# Mutating a nanobody against dienelactone hydrolase

The target was a bacterial dienelactone hydrolase.

Target sequence: MKFDRFFIPSREAGVQLEIAAASPQHDGPYPTIIFNHGSTGIGRNKSLYRRTISPAVVANYFTNRGWMILFPQRRGRGKSGGIYGEGLAQDGSGYSCDVDIAIAGFERAIEDVDAVVDHLRERPDVDQSQLAIAGVSRGGILAIAYAGMRPNTFKGAINFNGGWLGRACPSHEIVNPNLFERGASAGIATLWLHGSYDQYYRIGHCRKNFERFTAAGGQGKFVSAPMGHALMFKPALWKNHIDQYLDSL

Starting nanobody, numbered sequentially along the chain: QVKLEESGGGLVQAGGSLRLSCAASERTVITRTKAWFRQAPGAEREFVAVIYGRLGLTYYADSVKGRFTISRDNAKVTVYLQMNNLKREDTAVYFCAVAKKKNYLFKKEDYAYWGQGTQVTVSS

Every structure and outcome here came from computation, so a stronger or weaker binder means a prediction and never a measured affinity.

Mutant 1. We begin with L55S, which scored far below the starting design, our first incumbent. Leu55, in the nanobody's CDR2 loop, had rested against Ile103 on a target helix. With serine there, the nanobody could not be placed reliably on the target. A small polar side chain presumably did a poor job of covering that hydrophobic spot.

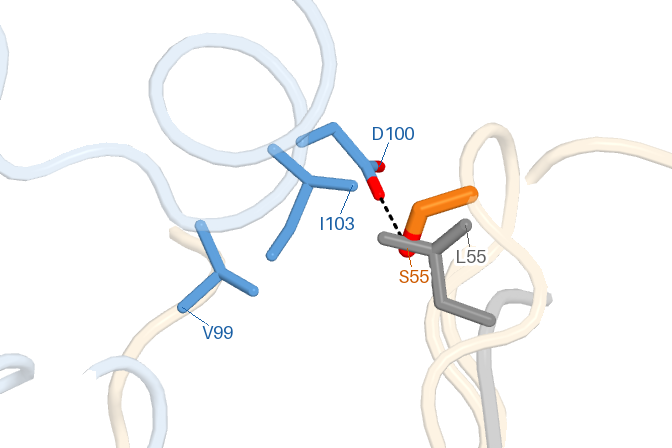
L55S beside target Val99, Asp100 and Ile103, with the old side chain in gray, the new one in orange and target residues in blue. The close-ups each come from a single predicted structure, whose polar contacts are dashed; the text counts only contacts that most of the models share.

Mutant 2. L57F in CDR2, together with K101R in CDR3, was expected to give a weaker binder than the incumbent. Leu57 had lain against the target's Ile103, Ile174 and Asn178. Phenylalanine kept those neighbors and reached Val175, while nanobody Leu105 picked up target Ile174. Neither lysine nor arginine at 101 touched the target consistently. The contacts did not explain the decline, and neither mutation could be blamed alone.

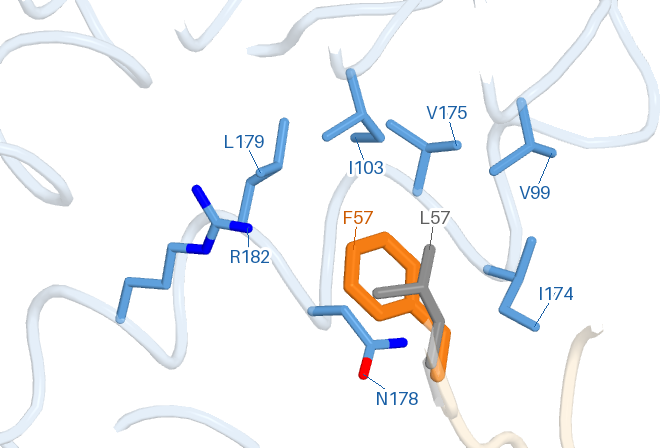
L57F among target residues including Ile103, Ile174, Val175 and Asn178.

Mutant 3. With L57I, the design scored well below the incumbent. Isoleucine still met the target's Ile103 and Asn178, but lost Ile174. Next door, nanobody Thr58 lost its hydrogen bonds to target Arg212, and Tyr59 gave up packing against target Glu173. New hydrogen bonds, from the Arg54 backbone to target Asp100 and from Tyr59 to Arg212, did not compensate. Isoleucine is as hydrophobic as leucine but branches closer to the backbone, so shape was the likely problem.

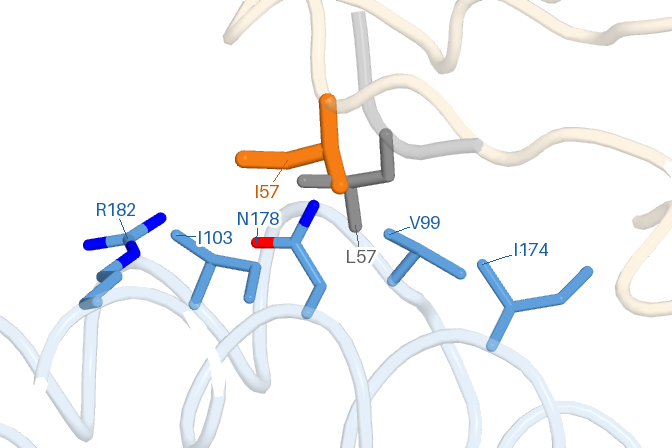
L57I with target Val99, Ile103, Ile174, Asn178 and Arg182.

Mutant 4. The CDR2 mutation Y59L scored above the incumbent. Tyr59 had packed against the target's Glu173 and Ile174 and made a hydrogen bond to Glu173. Leucine kept the packing without that bond, and nanobody Tyr52 lost touch with Ile174. The lost contacts did not account for a gain, though a compact aliphatic side chain may simply have fitted this helix surface more comfortably. Y59L was carried forward in the new incumbent.

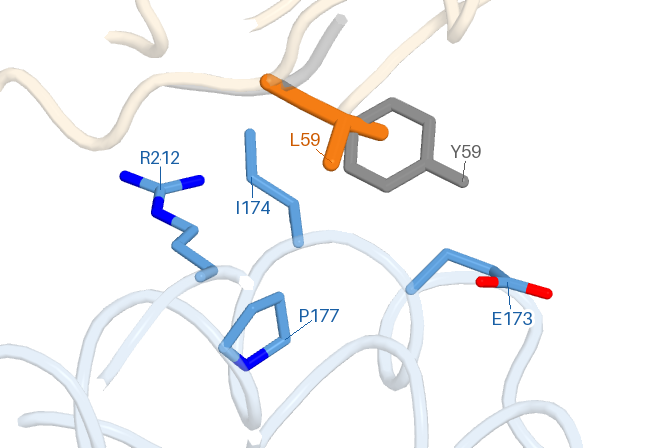
Y59L next to target Glu173, Ile174, Pro177 and Arg212.

Mutant 5. A much weaker binder was predicted for L57Q. Where leucine had bridged the target's Ile103, Ile174 and Asn178, glutamine left the complex without a dependable arrangement. Burying a polar amide between isoleucines was probably costly, since they offer no side-chain partners for its hydrogen bonds.

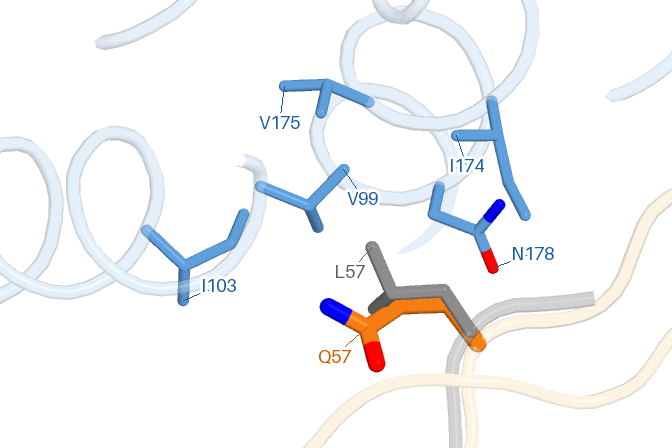
L57Q laid onto the earlier design's pose, near target Ile103, Ile174 and Asn178.

Mutant 6. Combining L55S and L57I gave a design that scored far below the incumbent. In the incumbent, Leu55 touched target Asp100 as well as Ile103. Ser55 stayed against Ile103 and hydrogen-bonded to Asp100, as did the backbone of nanobody Gly53 and Arg54. But Ile57 again missed target Ile174, the nanobody shifted, and Thr58 lost its bonds to target Asn178 and Arg212. The new bonds around Asp100 seemed a poor trade for the original seating of CDR2.

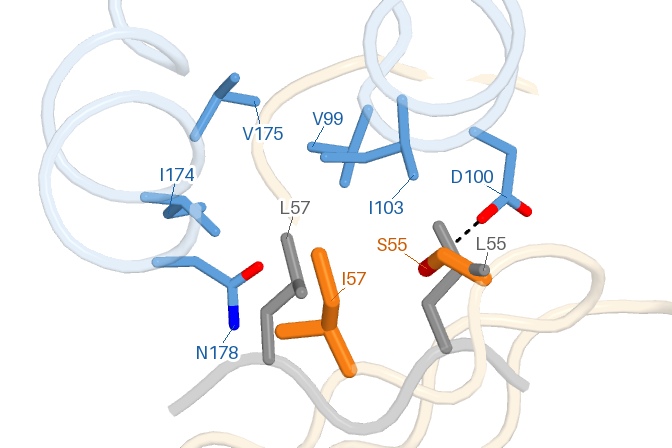
L55S and L57I facing target residues including Asp100, Ile103, Ile174 and Asn178.

Mutant 7. L55H was expected to be a weaker binder than the incumbent. Like leucine, histidine lay against the target's Asp100 and Ile103, and nanobody Leu57 added a contact with target Val99. However, the salt bridge from framework Asp62 to target Lys208 disappeared. That loss may have mattered, and a flat, polar ring may have suited Ile103 less well than leucine did.

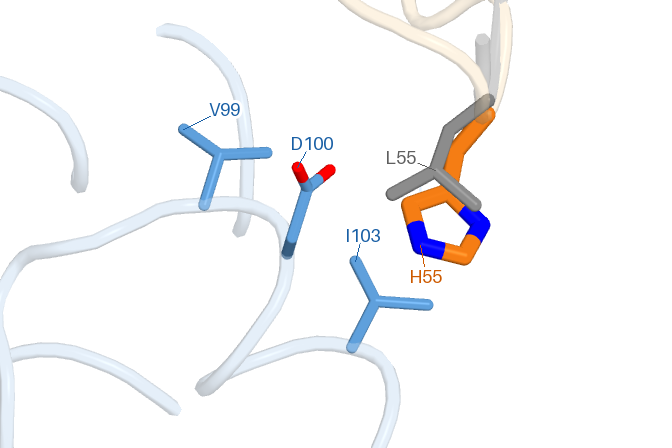
L55H beside target Val99, Asp100 and Ile103.

Mutant 8. L57F on its own scored about level with the incumbent, which stayed in place. The ring again kept leucine's partners and added target Val175, while nanobody Leu55 slipped off target Asp100. The site apparently had room for a larger hydrophobe but did not reward it. This cast suspicion on K101R in mutant 2, although that design had also differed in having Tyr59.

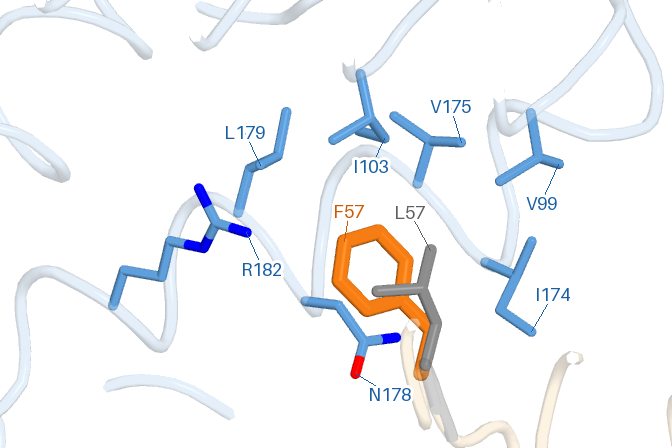
L57F with target residues including Ile103, Ile174, Val175 and Asn178.

Mutant 9. The pair L55F and L59R scored far below the incumbent. The leucines had covered target Asp100 and Ile103 from position 55, and Glu173 and Ile174 from position 59. Without them, no convincing binding mode emerged. Arginine might have looked like a partner for Glu173, but it also brought charge next to Ile174, and phenylalanine added bulk. Either could have been responsible.

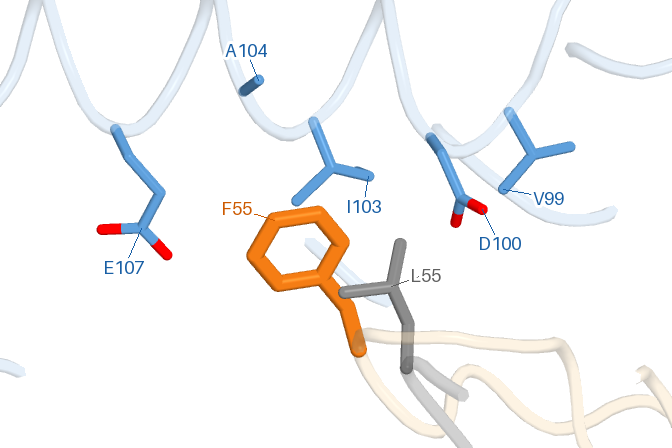
L55F near target Val99, Asp100, Ile103, Ala104 and Glu107.

Mutant 10. V50Y with L59W, both in CDR2, was expected to be a much weaker binder. Val50 had only grazed target Ile174, while Leu59 sat against Ile174 and Glu173. With both enlarged, the nanobody's position became uncertain. The aromatic rings plausibly crowded the same stretch of helix, though their effects could not be separated.

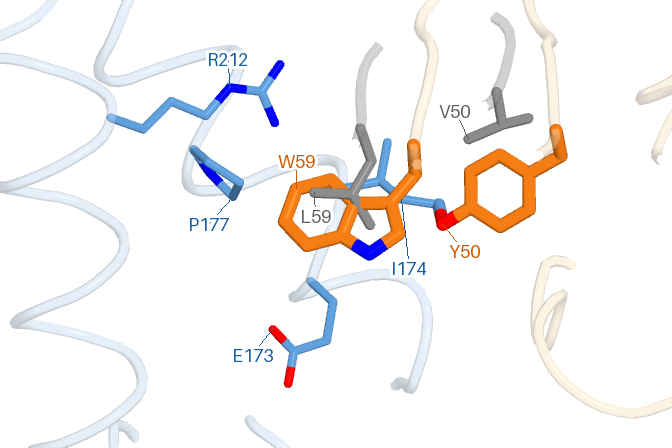
V50Y and L59W by target Glu173, Ile174, Pro177 and Arg212.

Mutant 11. T58L, also in CDR2, scored below the incumbent. Thr58 had hydrogen-bonded to the target's Asn178 and Arg212 through its backbone, and to Arg212 through its hydroxyl. Leucine preserved the backbone bonds but could not supply the side-chain one, and nanobody Leu55 lost contact with target Asp100. Here the hydroxyl appeared to be worth more than extra hydrophobic surface.

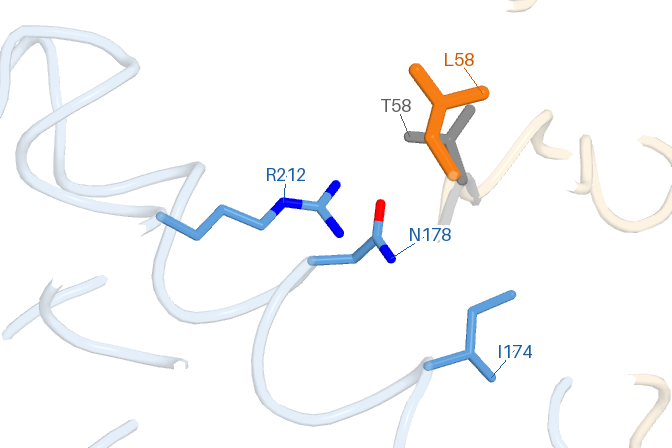
T58L with target Ile174, Asn178 and Arg212.

Mutant 12. For the CDR2 pair Y52R and L55S, the expectation was a far weaker binder. Tyr52 had leaned on target Val99, and Leu55 on Asp100 and Ile103. Replacing both with polar residues left no trustworthy model of the complex. L55S had already produced that result alone, so we learned little about arginine at 52.

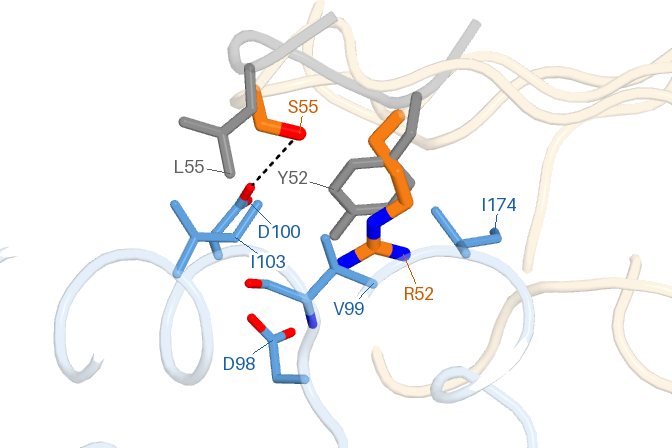
Y52R and L55S near target Asp98, Val99, Asp100, Ile103 and Ile174.

Mutant 13. Y52M, paired with Y104I in CDR3, scored above the incumbent. Methionine kept tyrosine's contact with target Val99 and also reached Ile174, whereas Ile104 gave up tyrosine's hold on target Pro170. The nanobody's Arg54 backbone bonded to target Asp100, and Asn103 bonded to the backbone of target Val99. Leu55, notably, came away from Asp100 and Ile103. Flexible methionine may have fitted better between the hydrophobic residues, but neither mutation was tested alone. Both joined Y59L in the new incumbent.

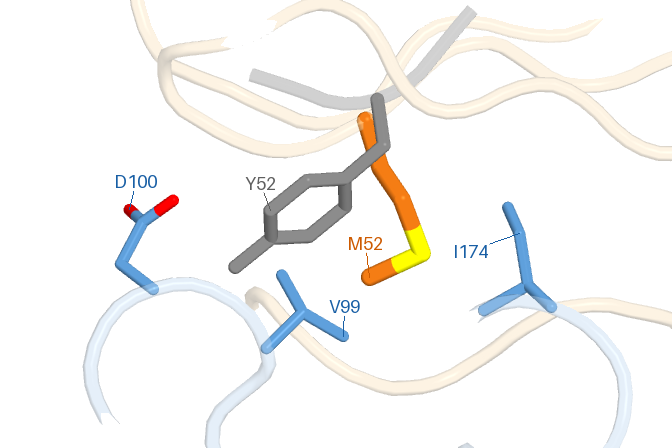
Y52M with target Val99, Asp100 and Ile174.

Mutant 14. G53P in CDR2 plus L105A in CDR3 scored far below the incumbent. Gly53 had just brushed the target's Val99 and Asp100, and Leu105 had packed against Ile174. Neither replacement made lasting contact. The Arg54 backbone and Asn103 lost their new hydrogen bonds, although Arg54 formed a salt bridge with Asp100 and Leu55 returned to target Ile103. Proline may have distorted the loop, alanine may have uncovered Ile174, or both.

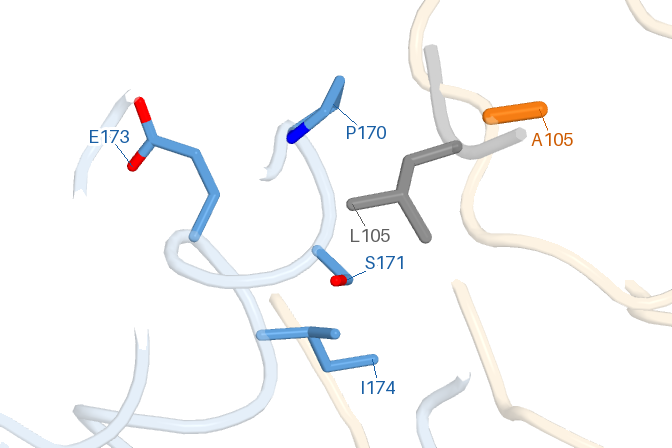
L105A opposite target Pro170, Ser171, Glu173 and Ile174.

The best design overall was mutant 13, which carried Y52M, Y59L and Y104I and was expected to be a much stronger binder than the starting nanobody. Its interface was modelled with confidence.

Final nanobody: QVKLEESGGGLVQAGGSLRLSCAASERTVITRTKAWFRQAPGAEREFVAVIMGRLGLTLYADSVKGRFTISRDNAKVTVYLQMNNLKREDTAVYFCAVAKKKNILFKKEDYAYWGQGTQVTVSS

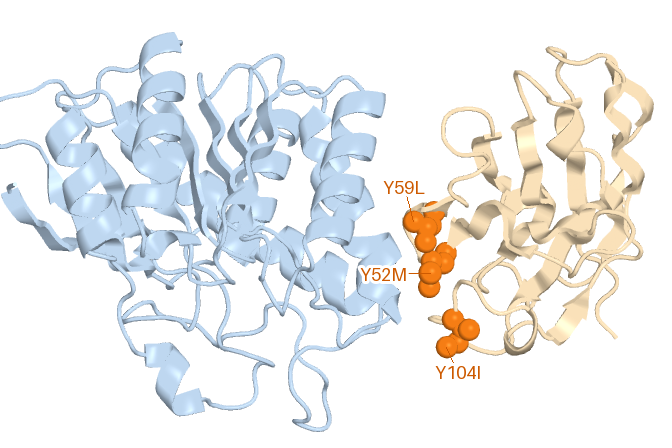
The final complex, with the target in pale blue, the nanobody in pale orange and side chains that differ from the start as orange spheres.

So what did this target want? The predictions favored hydrophobic side chains over its helical patch of Val99, Ile103, Ile174 and Val175. In the final nanobody, Leu57 spanned that patch, while Met52, Leu59 and Leu105 gathered around Ile174. Position 57 tolerated phenylalanine, and leucine remained the favored choice at 55 despite losing its contacts in the final model.

Around the patch, the predictions favored polar partners. Nanobody Thr58 bonded to target Asn178 and Arg212, and the Arg54 backbone and Asn103 held Asp100 and the Val99 backbone, respectively. Salt bridges ran from nanobody Asp62 to Lys208, Lys65 to Glu211, and Lys102 to Asp98 and Asp100.

The predictions argued against serine or histidine at 55, glutamine or isoleucine at 57, and removing the hydroxyl at 58. On evidence from paired mutations only, they also discouraged bulky rings at 50 and 59, phenylalanine at 55 with arginine at 59, and proline at 53 with alanine at 105.